A tryptophan on a loop of Srp19, a signal recognition particle protein from a Candidatus Bathyarchaeota archaeon, was the landmark of the site to which this nanobody was fitted. All structures and changes in binding described here were predicted by computer, and none was observed in an experiment.

Target sequence: MRKKRRLVFWPAYFESNNTRGEGRRVPKAQAIRSVSIGELYRAAEELELNPELKPSSAYTKKPWDRTGSVIVNKAKSKTLTTTEIASRIRSNRSKR

Starting nanobody: QVKLEESGGGLVQAGGSLRLSCAASGRTEWLFRMGWFRQTPGKERELVAAIFLLPGSTHYADSVKGRFTISRDNAKSTVYLQMNSLKPEDTAVYYCAAEDDSGDGLYWGPGTQVTVSS

Numbering ran sequentially along each chain, without an antibody scheme. That tryptophan, target Trp64, initially lay against binder Arg33, Phe37, Ala97, Glu99 and Leu106. The target helix bearing Gly38, Glu39, Tyr41 and Arg42 met all three CDR loops, while CDR2 also covered target strand residues Leu53 and Pro55. Each design was built on and compared with the incumbent, the best sequence up to that point.

The first design was G35D/L54F. Binder Gly35 in CDR1 only grazed target Trp64, and Leu54 in CDR2 rested on target Tyr41 and Arg42. The calculation strongly disfavored the pair and gave no reliable complex. A carboxylate may have been hard to bury where there had been no side chain, or the ring may have fitted the helix poorly.

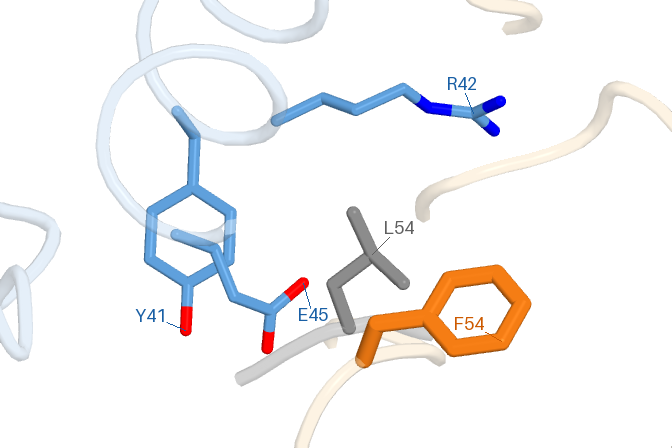
Binder L54F beside target Tyr41, Arg42 and Glu45, with the old side chain gray, the new one orange and target residues blue. In every panel, a dashed line is a polar contact in that particular model; only those that persist from model to model count as bonds in the text.

R33V/S102T was also built on the starting sequence. In CDR1, Arg33 had leaned on target Trp64 and hydrogen-bonded to the backbone of target Asp65; in CDR3, Ser102 had brushed target Ser34, Ser36, Glu39 and Arg96. Predicted to be highly beneficial, this design became the incumbent. Val33 kept contact with target Trp64, Thr102 settled against target Glu39, and binder Leu47 and His59 reached target Pro63, although binder Phe32, Phe37 and Phe52 each lost some packing. Compact, beta-branched side chains may have fitted more snugly, but neither replacement was tested alone.

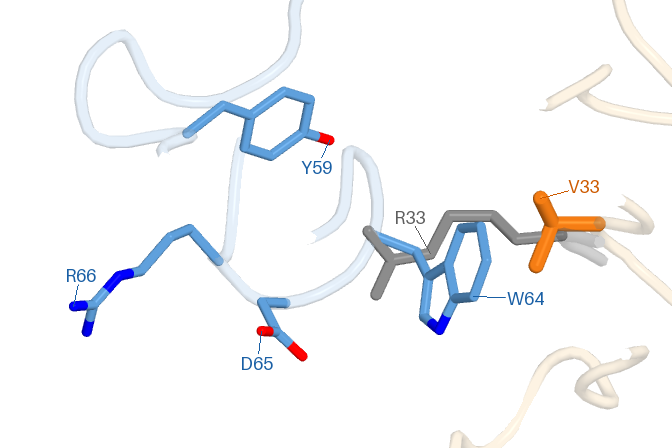
Binder R33V with target Trp64, Asp65 and Arg66.

F52Y/L54M altered CDR2, where Phe52 touched target Leu53 and Pro63, and Leu54 touched target Tyr41 and Arg42. The pair was predicted to be neutral and was not kept. Tyr52 lay against target Leu53 and Pro55 and hydrogen-bonded to the target Pro63 backbone, while Met54 extended to target Glu45. Binder Phe32 regained target Leu53, and binder His59 left target Pro63. The added contacts brought no evident net gain.

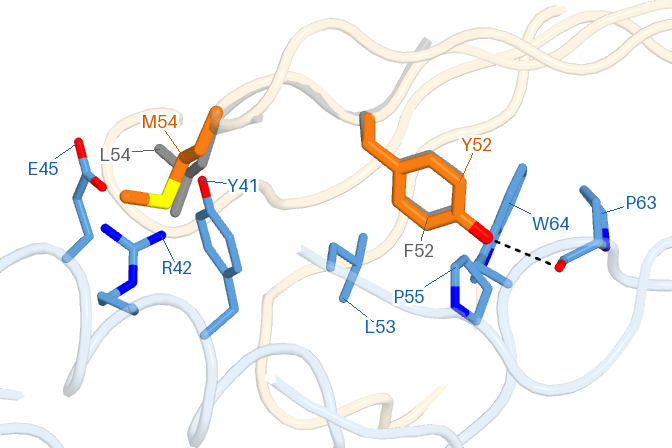
Binder F52Y/L54M among target Tyr41, Glu45, Leu53, Pro55 and Pro63.

In F32K/D100E, the outgoing residues were Phe32 of CDR1, which covered target Gly38 and Tyr41, and Asp100 of CDR3, which scarcely reached target Arg96. The result was predicted to be severely deleterious, and the nanobody could not be placed with confidence. Glycine leaves a flat patch on a helix, which a ring probably covered better than a charged lysine could.

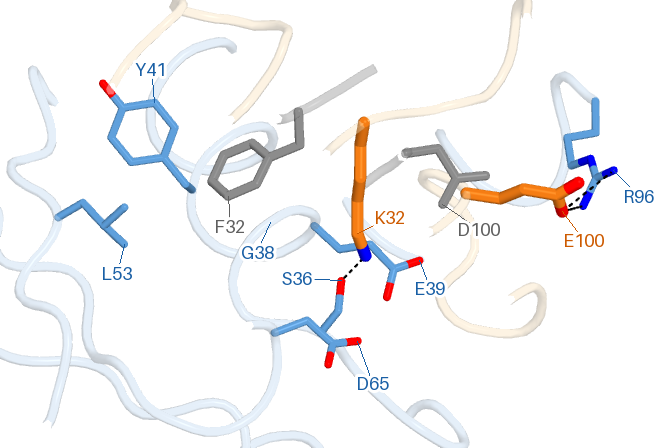
Binder F32K/D100E with target Gly38, Tyr41 and Arg96.

D101Y/T102S changed adjacent CDR3 residues. Asp101 had formed salt bridges with target Arg42 and Arg96 and backbone hydrogen bonds with target Ser36 and Glu39, the last of which binder Thr102 also touched. This design was heavily disfavored by the calculation, with no trustworthy binding mode. Since serine merely restored the starting residue, losing the carboxylate between two arginines was the likelier cause.

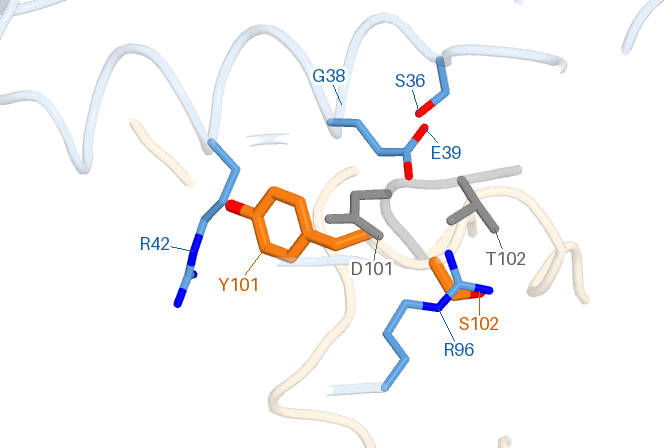
Binder D101Y/T102S near target Ser36, Glu39, Arg42 and Arg96.

Next came W30K/F52W. Trp30 in CDR1 had spread across target Arg42, Asn92, Lys95 and Arg96, and binder Phe52 had met target Leu53 and Pro63. The replacements were predicted to be very deleterious, and no dependable structure emerged. Lysine would have faced repulsion in that basic patch, and an indole may have been too large at position 52.

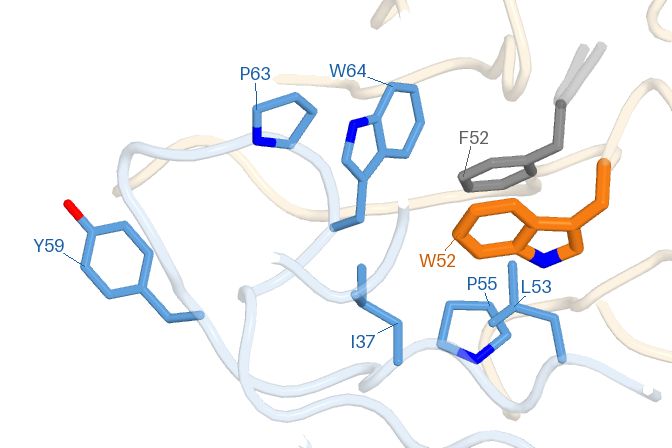
Binder F52W with target Leu53, Pro55 and Pro63.

L54K/E99W replaced binder Leu54, on target Tyr41 and Arg42, and CDR3 Glu99, which lay against target Trp64 and hydrogen-bonded to it. The calculation sharply disfavored the design and left its placement uncertain. Plausible costs were a positive charge beside target Arg42 and a bulky ring in place of a hydrogen-bond acceptor.

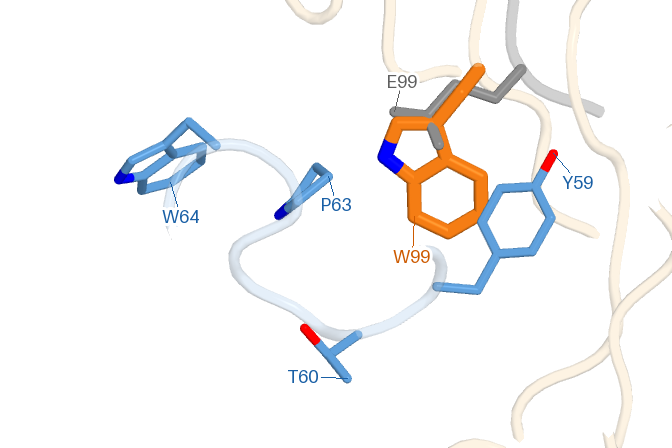
Binder E99W near target Tyr59, Pro63 and Trp64.

F52Y/D100E recombined two earlier replacements, at binder Phe52, still against target Leu53 and Pro63, and binder Asp100, marginally in contact with target Arg96. It was favored by the calculation and became the incumbent. Glu100 formed a salt bridge with target Arg96, presumably because its extra methylene supplied the reach. Tyr52 contacted target Leu53 and Pro55, and binder Phe32 recovered target Leu53. The gain could not be apportioned, but it pointed to F32K as the problem in F32K/D100E.

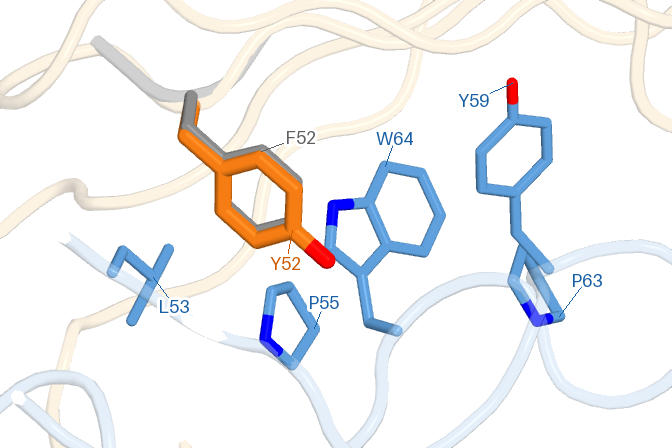
Binder F52Y beside target Leu53, Pro55 and Pro63.

W30E/Y52W exchanged binder Trp30, on target Arg42, Asn92, Lys95 and Arg96, and the new Tyr52, on the target strand. A strongly deleterious effect was predicted, without a credible complex. Glutamate matched the patch in charge but lacked the broad face that an indole offers to arginine and lysine side chains. Both designs that had removed Trp30 also carried Trp52, however, so the causes remained entangled.

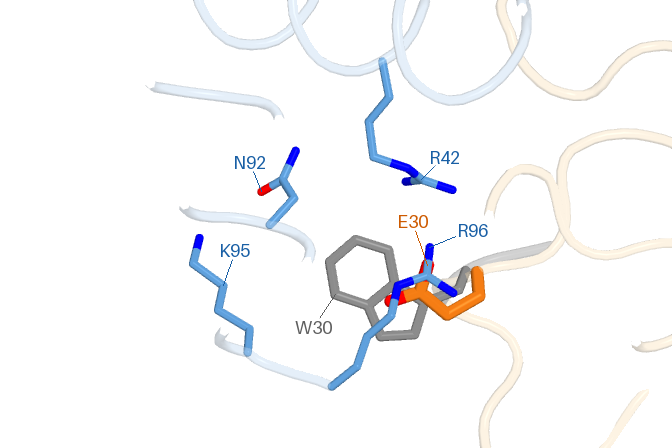
Binder W30E, superimposed on the incumbent's pose, with target Arg42, Asn92, Lys95 and Arg96.

F32W/L54F enlarged two binder residues that shared target Tyr41: Phe32, also on target Gly38 and Leu53, and Leu54, also on target Arg42. The calculation disfavored it by a wide margin. Trp32 kept the old contacts and added target Ile37. Phe54 made a backbone hydrogen bond to target Tyr41 but lost target Arg42, and binder Tyr52 slipped off target Pro55. Two larger rings may have crowded this surface.

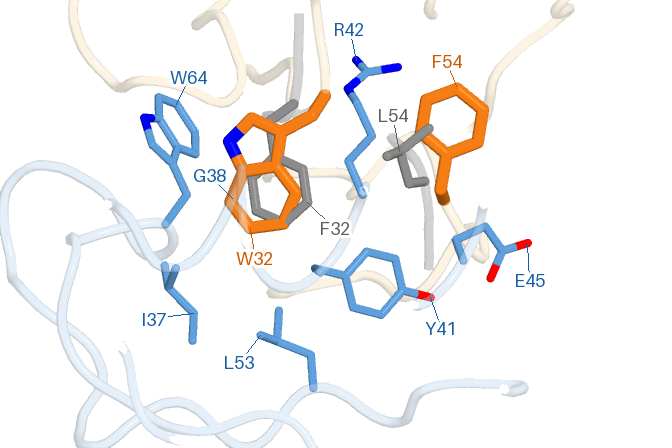
Binder F32W/L54F with target Ile37, Gly38, Tyr41, Arg42 and Leu53.

E29D/L31Q involved CDR1 residues Glu29 and Leu31, both hydrogen-bonded through their backbones to target Arg42. The pair was predicted to be highly deleterious, and no reliable arrangement was found. Those contacts did not explain the result, since backbone atoms survive such replacements; a change in loop shape was one possibility.

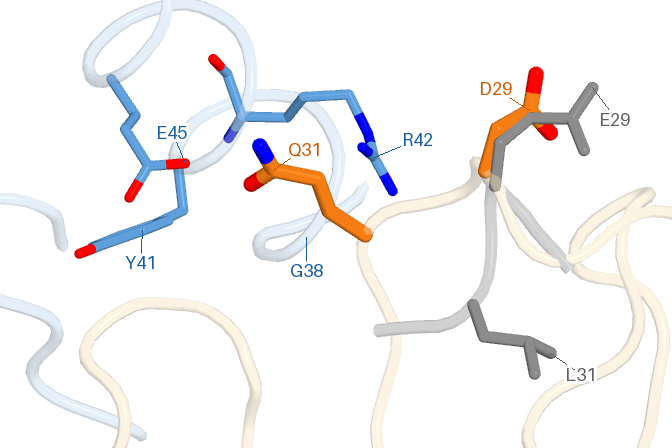
Binder E29D/L31Q, overlaid on the incumbent's pose, near target Tyr41, Arg42 and Glu45.

In T58I/T102V, Thr58 of CDR2 had no persistent target partner, while binder Thr102 rested on target Glu39. This design was strongly disfavored by the calculation, and its binding mode was unresolved. Valine has threonine's shape without the hydroxyl, which may have mattered in these polar surroundings, although an indirect effect of Ile58 was also possible.

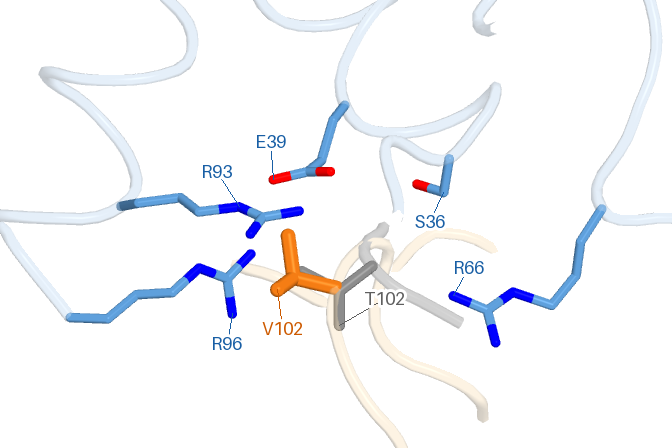
Binder T102V with target Ser36, Glu39 and Arg96.

L54Y/H59K returned to CDR2, where Leu54 spanned target Tyr41 and Arg42 and His59 no longer held a steady contact. The replacements were predicted to be severely deleterious. Lys59 gained a hydrogen bond to the target Pro63 backbone, but Tyr54 only skimmed target Tyr41, and binder Leu31 lost its bond to target Arg42. As with phenylalanine, a ring at position 54 seemed unable to reproduce leucine's fit.

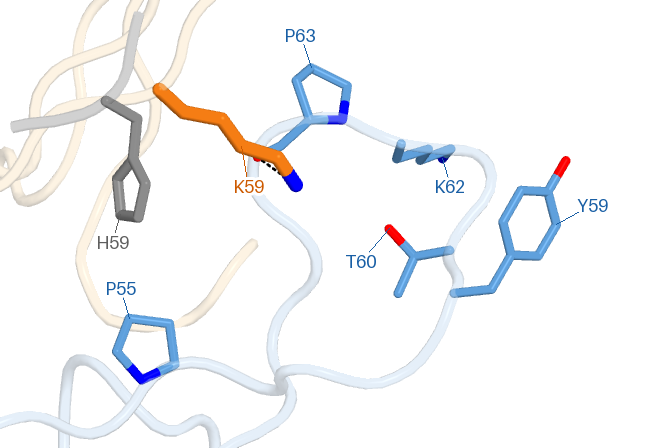
Binder H59K near target Tyr59, Lys62 and Pro63.

L31E/F32N made two CDR1 positions polar. Leu31 had bonded to target Arg42 through its backbone, and Phe32 had covered target Gly38, Tyr41 and Leu53. The calculation heavily disfavored the change and produced no convincing complex. Asparagine, like lysine before it, was probably a poor cover for that largely nonpolar patch, though Glu31 may have contributed.

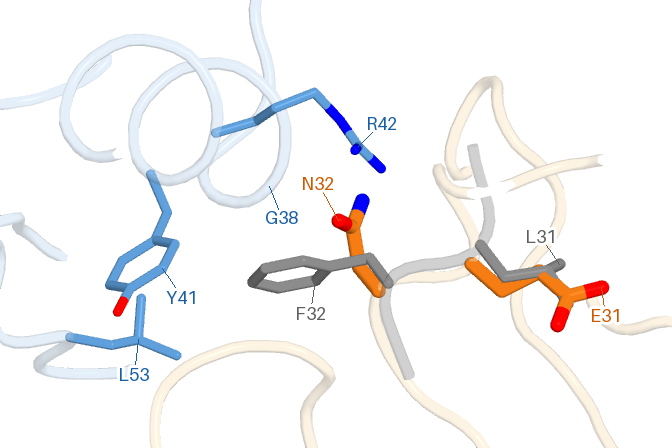
Binder L31E/F32N, placed on the incumbent's pose, with target Gly38, Tyr41, Arg42 and Leu53.

Y52L/P55A acted on CDR2, where Tyr52 met target Leu53 and Pro55, and the binder's own Pro55 met target Tyr41 and Leu53. The predicted effect was large and deleterious. Leu52 held no lasting contact, Ala55 retained only target Tyr41, and binder Phe32 lost target Leu53. The smaller side chains apparently fell short of the strand, and removing proline may have loosened the loop.

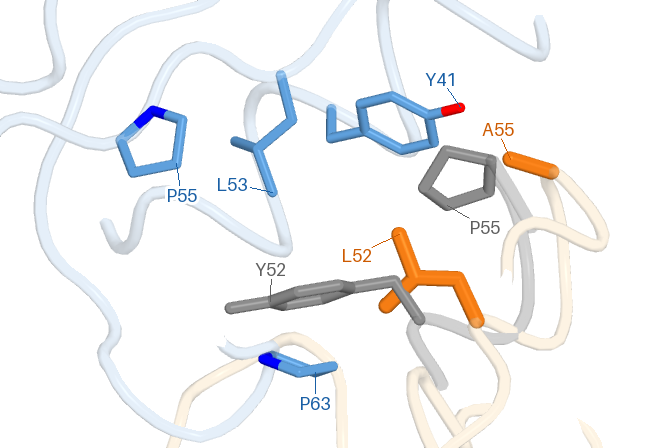
Binder Y52L/P55A beside target Tyr41, Leu53 and Pro55.

L54A/E100N replaced binder Leu54, on target Tyr41 and Arg42, and binder Glu100, paired with target Arg96. It was disfavored by the calculation, though less severely than the preceding design. Ala54 reached only target Tyr41, and Asn100 found no stable partner. Binder Leu31 and Ala97 also lost target Arg42 and Trp64, respectively. Reduced packing and the missing salt bridge could each have contributed.

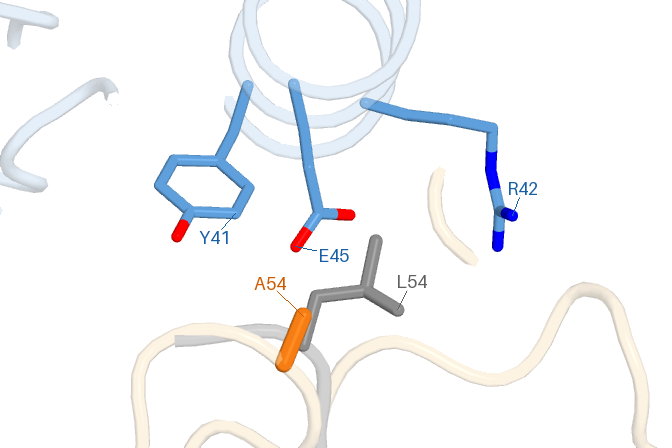
Binder L54A with target Tyr41, Arg42 and Glu45.

S57N/D104R changed Ser57 in CDR2 and Asp104 in CDR3, neither of which consistently touched the target. The pair was predicted to be beneficial and took over as the incumbent. Asn57 lay against target Leu53 and hydrogen-bonded to its backbone, while binder Phe32 gave up its contact there. An amide suits an exposed strand edge, making Asn57 the more visible explanation. Arg104 still had no steady partner, but an indirect contribution was not excluded.

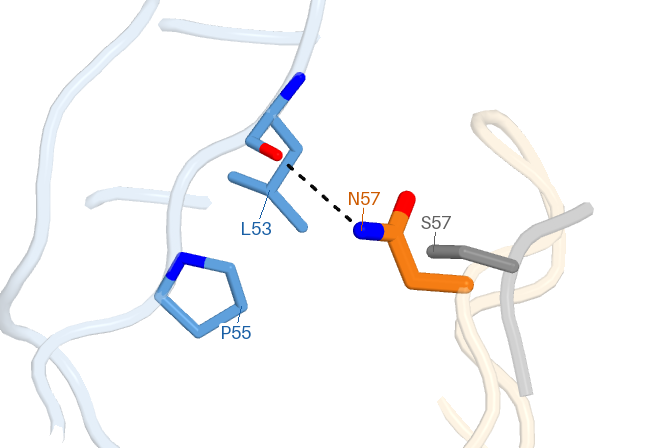
Binder S57N beside target Leu53 and Pro55.

Y52Q/L106M replaced binder Tyr52, on target Leu53 and Pro55, and CDR3 Leu106, on target Trp64. The calculation strongly disfavored it. Met106 preserved the tryptophan contact, whereas Gln52 left the strand to hydrogen-bond with target Tyr59. Target Pro63 traded binder Phe37 for binder Ala50 and His59. The new polar contact probably did not compensate for the lost aromatic packing, although methionine may have carried its own cost.

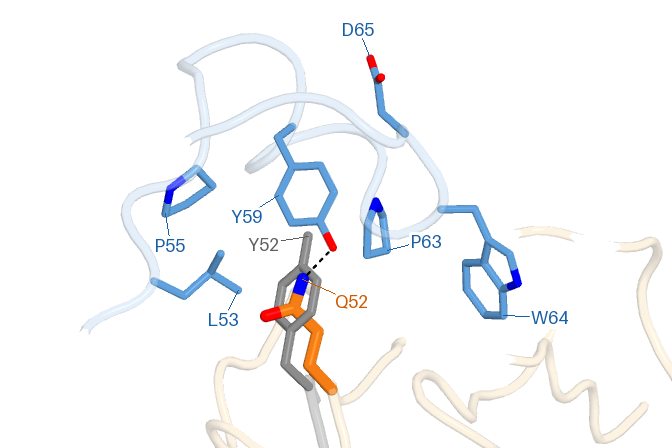
Binder Y52Q among target Leu53, Pro55, Tyr59 and Pro63.

In W30Y/N57R, binder Trp30 had covered target Arg42, Asn92, Lys95 and Arg96, and binder Asn57 had bonded to the target Leu53 backbone. The design was predicted to be very deleterious. Tyr30 touched only target Arg96 and lacked the backbone bond to target Arg42, while Arg57 shifted to target Pro55 without a hydrogen bond. The smaller ring seemed unable to span the patch, and arginine was perhaps too long for the strand edge.

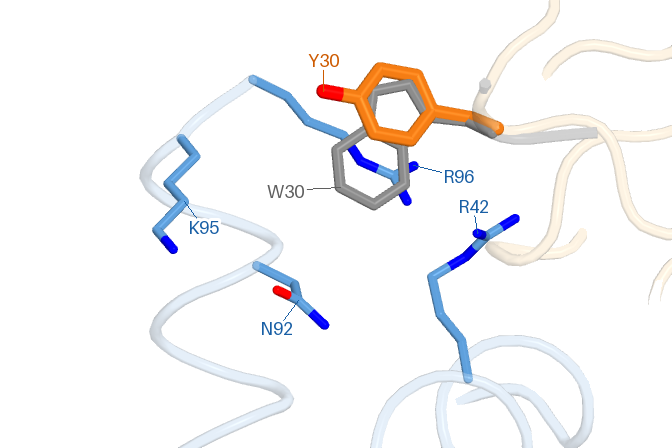
Binder W30Y with target Arg42, Asn92, Lys95 and Arg96.

The best design overall therefore carried R33V/F52Y/S57N/D100E/S102T/D104R. It was strongly favored by the calculation over the starting nanobody, and its interface was modelled with confidence.

Final nanobody: QVKLEESGGGLVQAGGSLRLSCAASGRTEWLFVMGWFRQTPGKERELVAAIYLLPGNTHYADSVKGRFTISRDNAKSTVYLQMNSLKPEDTAVYYCAAEEDTGRGLYWGPGTQVTVSS

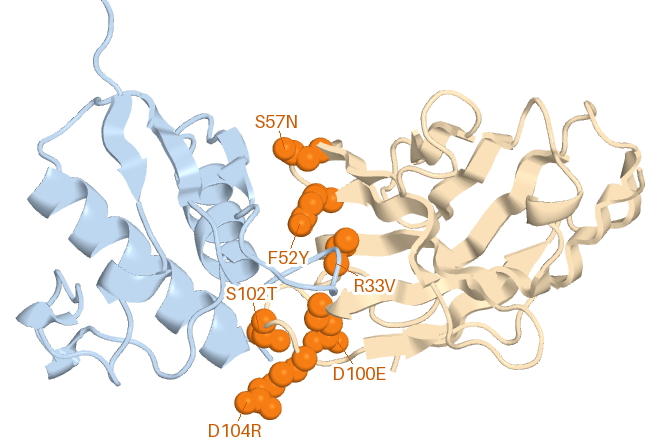
The whole final complex, with the target pale blue, the binder pale orange and side chains that differ from the start as orange spheres.

Because replacements came in pairs, the preferences at single positions remained inferences. At the target's basic patch, the predictions favored a broad ring at binder Trp30 together with carboxylates: binder Asp101 between target Arg42 and Arg96, and binder Glu100 long enough to reach the latter. They also favored a CDR1 backbone able to bond to target Arg42, and small, polar binder Thr102 beside target Glu39. Around target Trp64, they favored a mostly nonpolar lining of binder Val33, Phe37, Ala97 and Leu106, with Glu99 supplying a hydrogen bond. Across the target helix and strand, the preferred binder residues were aromatic Phe32 and Tyr52, aliphatic Leu54, rigid Pro55 and the short amide of Asn57.

The predictions argued against binder designs that replaced Trp30, put polar residues or tryptophan at position 32, or removed the acids at positions 99 to 101. They likewise disfavored those with tryptophan or a nonaromatic residue at position 52, and those with a ring, lysine or alanine at position 54. An added hydrogen bond did not rescue designs that gave up close packing on the target's helix or strand.